# Substitutions in a nanobody against a Chryseobacterium integrase

The target was a phage integrase family protein from Chryseobacterium.

Target sequence: MTKEELSKIEKYQFTAERLQIVADMFIFCCYSGLAYNEMANLEKSHIINGFDGNEWINMKRAKTQQTLSIPLLNKSKMMIEKYKNVDETKVLPSLSNQKFNTYLKEIADIVGIDKRLTHHLARRTFATTVLLYNDVPMEIVSELLGHSKITITQEHYAKVVNKKVSEQMIKLNSKL

Starting nanobody, numbered sequentially along the chain: EVQLVESGGGLVQAGGSLRLSCVASGITIEDHFMAWYRQPPGNERDWVATIDGDKLYYADSVKGRFTVSRDNAKNTLYLQMNSLEPEDTATYYCWDLEYDIWGQGTLVTVSS

Co-folded model of the target and the binder:
Amino acid sequence: MTKEELSKIEKYQFTAERLQIVADMFIFCCYSGLAYNEMANLEKSHIINGFDGNEWINMKRAKTQQTLSIPLLNKSKMMIEKYKNVDETKVLPSLSNQKFNTYLKEIADIVGIDKRLTHHLARRTFATTVLLYNDVPMEIVSELLGHSKITITQEHYAKVVNKKVSEQMIKLNSKL
Amino acid sequence: EVQLVESGGGLVQAGGSLRLSCVASGITIEDHFMAWYRQPPGNERDWVATIDGDKLYYADSVKGRFTVSRDNAKNTLYLQMNSLEPEDTATYYCWDLEYDIWGQGTLVTVSS
């Protein structure tokens, strides 16, 4: 999605609560890079205070068992705060993948976006519109998308990479 | 049925060249955000190159030596690897971000 298309969803005020929840969850995916299953399984215990004083998502990907470590952008923190009281364990409201995709179709029609809103598109939007097109280096984009995981035997390397990720995400927050 | 299949790996002497292919089936890869990664023996998977529509990005270690390209008519992603070094020895994987799918990989061995 373009910056303009993402902004249309962010600015729109949905009167139906079911649509507002799904729009907020989609925006969360766009600013966190989580897949639907990762977002659906995201628990408050996965939100940790990082070495940099920022909050991080820290969880394992089910398919690869790789550790996912993503510093939260301010727009993601806003969504976490908005839904903090909906469930004792989960970060965001619970929906089936089928309902999520069905309501995204309604949202696209309402807002006037001529694209299929999917979690694939949200991941693409994170990589491009949120990160790359705001001058985040591709090495950092690759790390945030979880493709270059560091094993436990390379703990020192993980600290260096996470420092670079933190520095870039702090800079990105000033531009958003 | 949705698959990425890499080919073109093999044994090559240092300074040599190889061209890797990643053929997609069950999806159309035109304009997709796609990347090449490599996994050296005993190490984690490292990013190599990315194509986003017509925008190209390279890791510093391969910049000027490797070229990523896409042939939409053949539904195929390529990695042209020139001036190969022993440090380029790895299994090379292609990846499609939009479907979050990986190929099975193709082994490249660069002898000194």

Every structure and binding outcome described here was computed rather than measured.

## Trial 1: Tyr57Arg

Tyr57Arg, in CDR2, left predicted affinity about the same, and the starting design was retained. The tyrosine had rested against target Leu132 and Met138, whereas arginine kept only Leu132. Binder Lys55 picked up target Tyr133 while Phe33 and Trp47 gave up some packing, so gains and losses may have balanced.

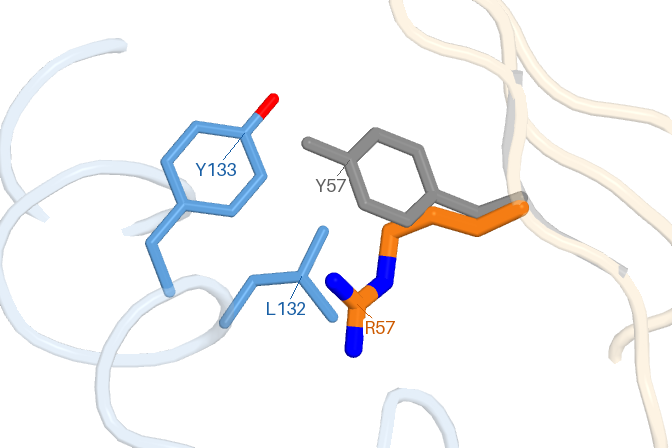
Tyr57Arg near target Leu132 and Tyr133, with the old binder overlaid on the new pose, the old side chain gray, the new one orange and target residues blue. Each close-up shows one of several predicted models, with close polar atoms joined by dashes; some don't hold up in repeat predictions, and the text doesn't count them.

## Trial 2: Leu97Ile

Leu97Ile, in CDR3, made a far poorer predicted binder. Leucine had nestled against target Arg123, Arg124 and Leu145, and the variant could not be placed with confidence. Isoleucine is the same size but branches closer to the backbone, which suggests that shape mattered here as well as hydrophobicity.

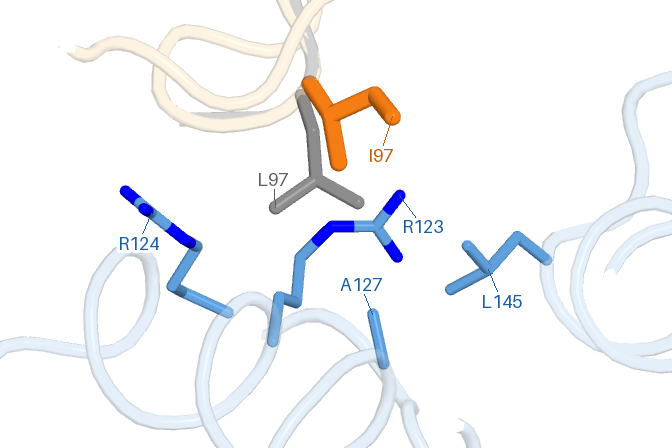
Leu97Ile overlaid on the earlier pose, with target Arg123, Arg124, Ala127 and Leu145.

## Trial 3: Tyr57Val

Tyr57Val was predicted to be tolerated but brought no gain and was not kept. Valine only grazed target Leu132 and lost Met138. Binder Lys55 again met target Tyr133, and Phe33 and Trp47 shed some contacts. With both arginine and valine accepted, the aromatic ring appeared dispensable.

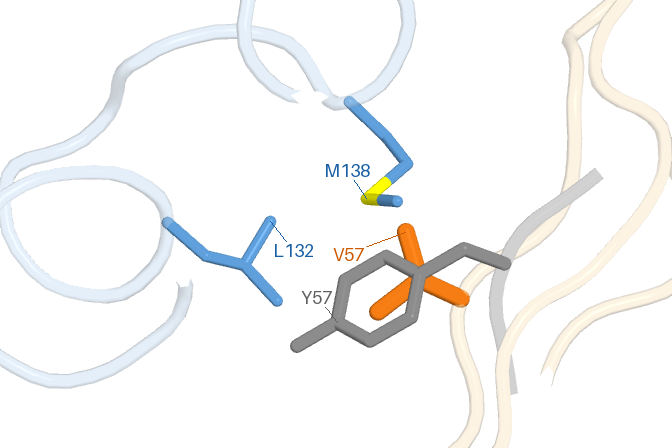
Tyr57Val beside target Leu132 and Met138.

## Trial 4: Trp95Asn

Predicted affinity was much lower with Trp95Asn in CDR3. The indole had lain against target Leu145 and His147, and no reliable pose emerged without it. A small, polar amide probably could not cover the surface that the broad ring had buried.

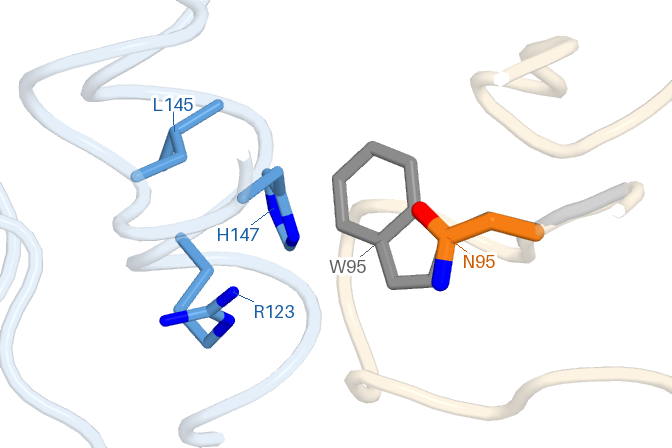
Trp95Asn superimposed on the earlier pose, near target Arg123, Leu145 and His147.

## Trial 5: Leu97Trp

Leu97Trp was predicted to be damaging, though less severely than isoleucine. The variant's binding mode was uncertain. Tryptophan is hydrophobic too, but may have been too bulky for the space leucine occupied among target Arg123, Arg124 and Leu145.

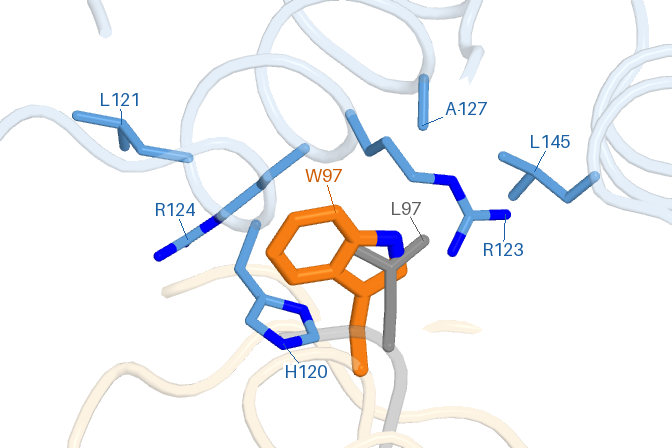
Leu97Trp among target His120, Arg123, Arg124 and Leu145.

## Trial 6: Asp52Gly

With Asp52Gly in CDR2, the nanobody was a poorer predicted binder. The aspartate had formed a salt bridge with target Arg124 and a hydrogen bond to Tyr133. Glycine has no side chain to do either and can loosen a loop, which may explain why no dependable pose was found.

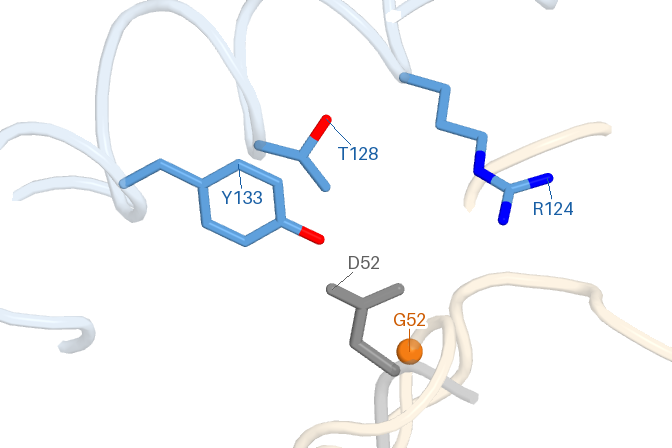
Asp52Gly with target Arg124, Thr128 and Tyr133.

## Trial 7: Phe33Gly

Phe33Gly, in CDR1, lowered predicted affinity sharply. The phenyl ring had sat against a helical patch made of target Arg124, Ala127, Thr128, Leu132 and Met138. Removing it presumably left a hole in the middle of the interface, and the complex could no longer be modelled confidently.

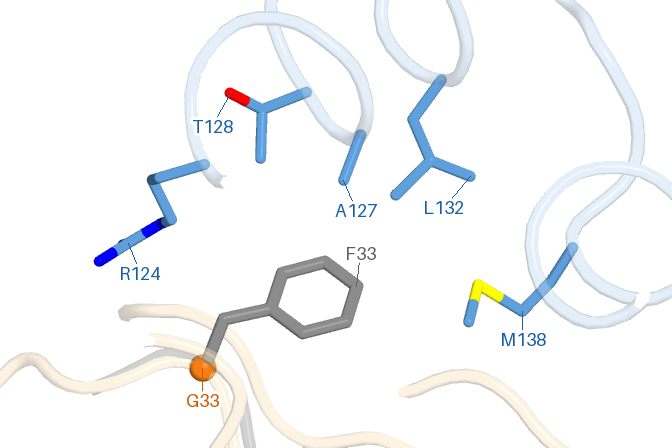
Phe33Gly overlaid on the earlier pose, with target Arg124, Ala127, Thr128, Leu132 and Met138.

## Trial 8: Ala59Lys

Ala59Lys, in CDR2, gave a better predicted binder and became the best design so far. Alanine had made no consistent contact, whereas the long, positive lysine reached target Glu139 to form a salt bridge. In the starting design, binder Asp60 lay close to that glutamate, so the lysine may also have eased repulsion between the acids.

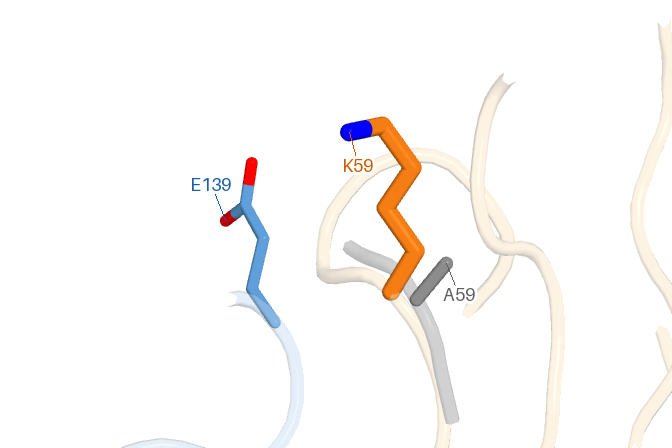
Ala59Lys and target Glu139.

## Trial 9: Leu97His

Added to the Lys59 design, Leu97His was predicted to be severely damaging. No trustworthy pose remained. A flat, polar imidazole was probably a poor replacement for leucine against target Leu145 and the arginines at 123 and 124, whose long hydrocarbon stems can serve as packing surface.

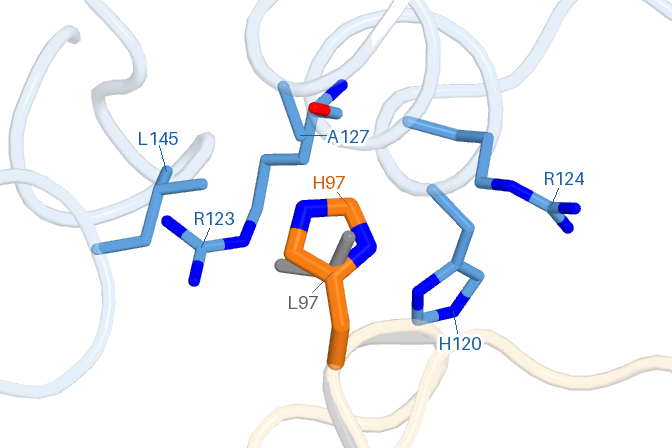
Leu97His placed on the earlier pose, near target His120, Arg123, Arg124 and Leu145.

## Trial 10: Asp100Phe

Predicted affinity was lower for Asp100Phe, in CDR3, than for the best design so far. The aspartate had formed a salt bridge with target Arg123. Phenylalanine still leaned on that arginine, but the packing apparently did not make up for the lost charge pairing.

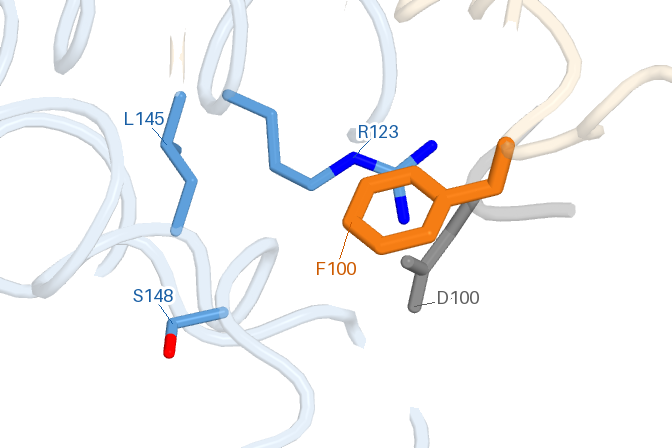
Asp100Phe beside target Arg123, Leu145 and Ser148.

## Trial 11: Phe33Tyr/Lys55Phe/Tyr57Asn

Phe33Tyr/Lys55Phe/Tyr57Asn, spanning CDR1 and CDR2, produced a much poorer predicted binder with no reliable placement. Beforehand, binder Phe33 had covered the patch around target Ala127, Lys55 had hydrogen-bonded to target Tyr133, and Tyr57 had touched target Leu132 and Met138. Burying a new hydroxyl at position 33 could have been costly, as could losing the lysine's hydrogen bond, but the effects could not be separated.

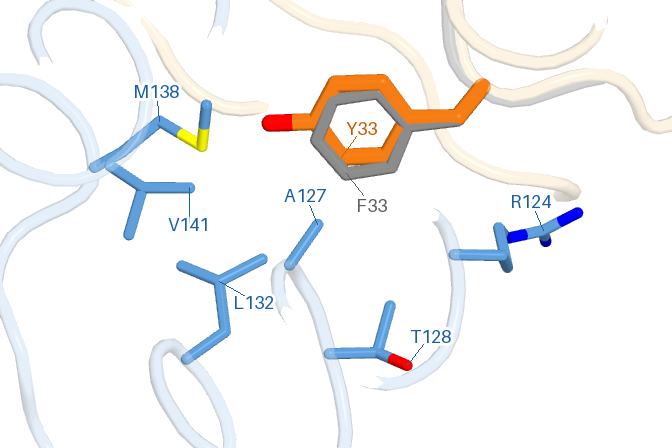
Phe33Tyr overlaid on the earlier pose, with target Ala127, Thr128, Leu132, Met138 and Val141.

## Trial 12: Lys55Leu/Trp95Phe/Leu97Asp

Predicted affinity fell steeply with Lys55Leu/Trp95Phe/Leu97Asp, in CDR2 and CDR3, and the pose became uncertain. Leucine could not reproduce the lysine's hydrogen bond to target Tyr133, and phenylalanine offered a smaller ring where tryptophan had met target Leu145 and Gly146. Aspartate might seem suited to target Arg123 and Arg124, but it replaced a nonpolar side chain that also touched Leu145. No single substitution could be blamed.

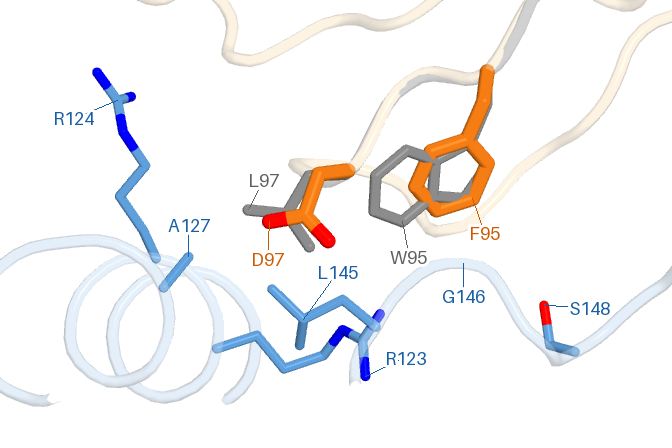
Leu97Asp and Trp95Phe superimposed on the earlier pose, near target Arg123, Arg124, Leu145 and Gly146.

## Trial 13: Gly53Glu/Asp54Glu/Tyr99Asn

Gly53Glu/Asp54Glu/Tyr99Asn was predicted to be advantageous and joined Lys59 in the best design so far. In CDR2, Glu53 only brushed target Arg124, as glycine had, and position 54 made no lasting contact before or after. In CDR3, Asn99 lost the tyrosine's marginal touch on target His120. Elsewhere, framework Glu44 gained packing against target Ile150.

These contacts did not really explain the gain. Extra negative charge near Arg124 may have helped, but none of the substitutions was tested alone.

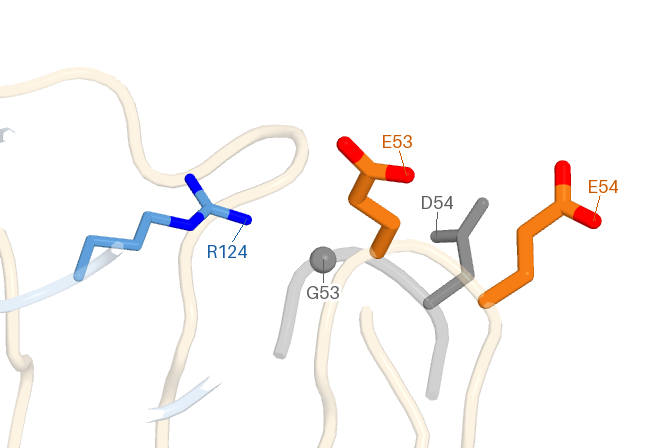
Gly53Glu and Asp54Glu with target Arg124.

## Trial 14: Thr50Gln

Thr50Gln, in CDR2, was a far poorer predicted binder than the best design so far and was dropped. Threonine had fitted against target Met138, and the variant gave no convincing pose. The longer glutamine may have crowded the methionine or pushed an amide into a nonpolar spot.

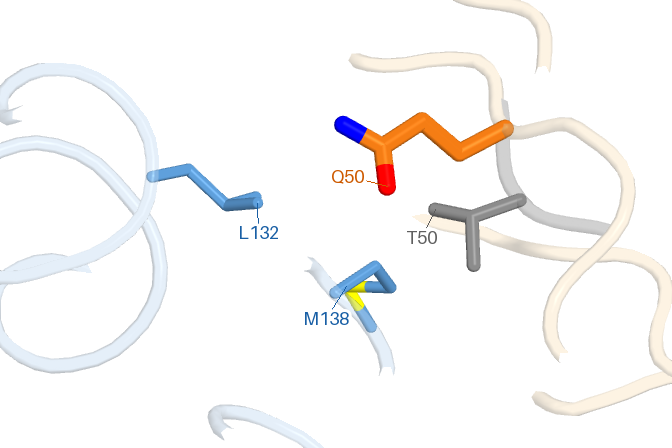
Thr50Gln beside target Leu132 and Met138.

## Trial 15: Glu98Asp

Predicted affinity was higher with Glu98Asp, in CDR3, and the substitution was kept. Both acids lay against target Arg124 and formed a salt bridge with it. Binder Trp95 and Leu97 gained packing against target Leu145 and Arg123 respectively, while Glu44 lost target Ile150 and Tyr57 lost target Met138. The shorter side chain may have let CDR3 settle closer while preserving the charge pair.

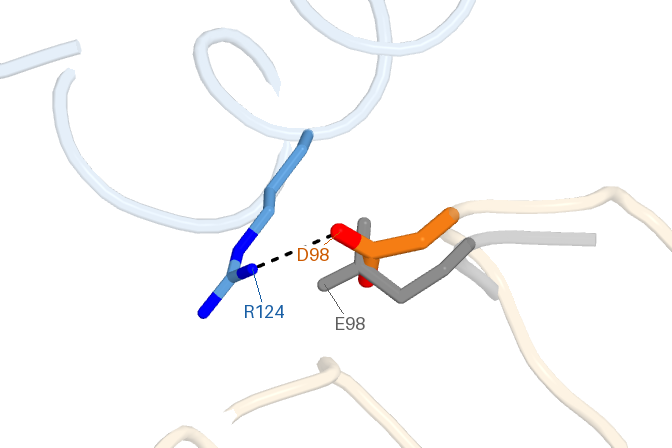
Glu98Asp next to target Arg124.

## The final design and what the predictions favor

The best design overall was: EVQLVESGGGLVQAGGSLRLSCVASGITIEDHFMAWYRQPPGNERDWVATIDEEKLYYKDSVKGRFTVSRDNAKNTLYLQMNSLEPEDTATYYCWDLDNDIWGQGTLVTVSS

It carried Gly53Glu/Asp54Glu/Ala59Lys/Glu98Asp/Tyr99Asn and was a far better predicted binder than the start, with an interface modelled at moderate confidence. In this model, Glu53 formed a salt bridge with target Arg124, but the earlier bridge from Lys59 to target Glu139 was absent, so both pairings remained tentative.

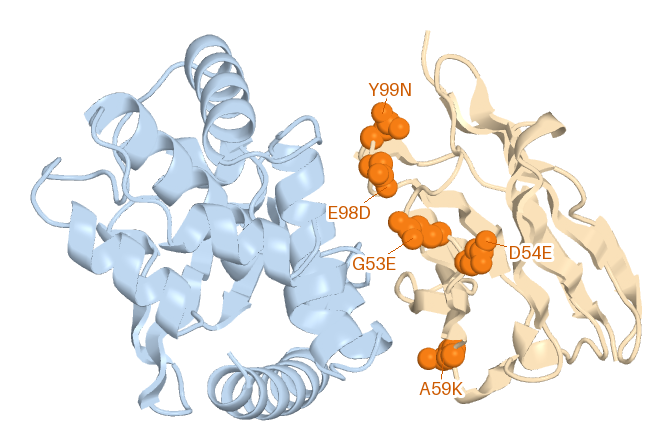
The final complex, with the target pale blue, the binder pale orange and side chains that differ from the start as orange spheres.

The predictions favor a closely fitted nonpolar core. That means binder Phe33 on the helical patch around target Ala127 and Leu132, Trp95 against target Leu145 and His147, Leu97 along the target arginines, and a compact Thr50 by target Met138. Framework Tyr37, Trp47 and Trp102 also touched the target but were never varied.

Around that core, they favor acids facing the target's arginines: Asp52 and Asp98 at Arg124, and Asp100 at Arg123. Aspartate is preferred to glutamate at binder position 98, and lysine to alanine at 59, near target Glu139. Position 57 appears permissive.

They argue against removing the rings at binder positions 33 and 95, giving up the acids at 52 and 100, putting glutamine at 50, or reshaping Leu97, where even isoleucine was predicted to be highly damaging.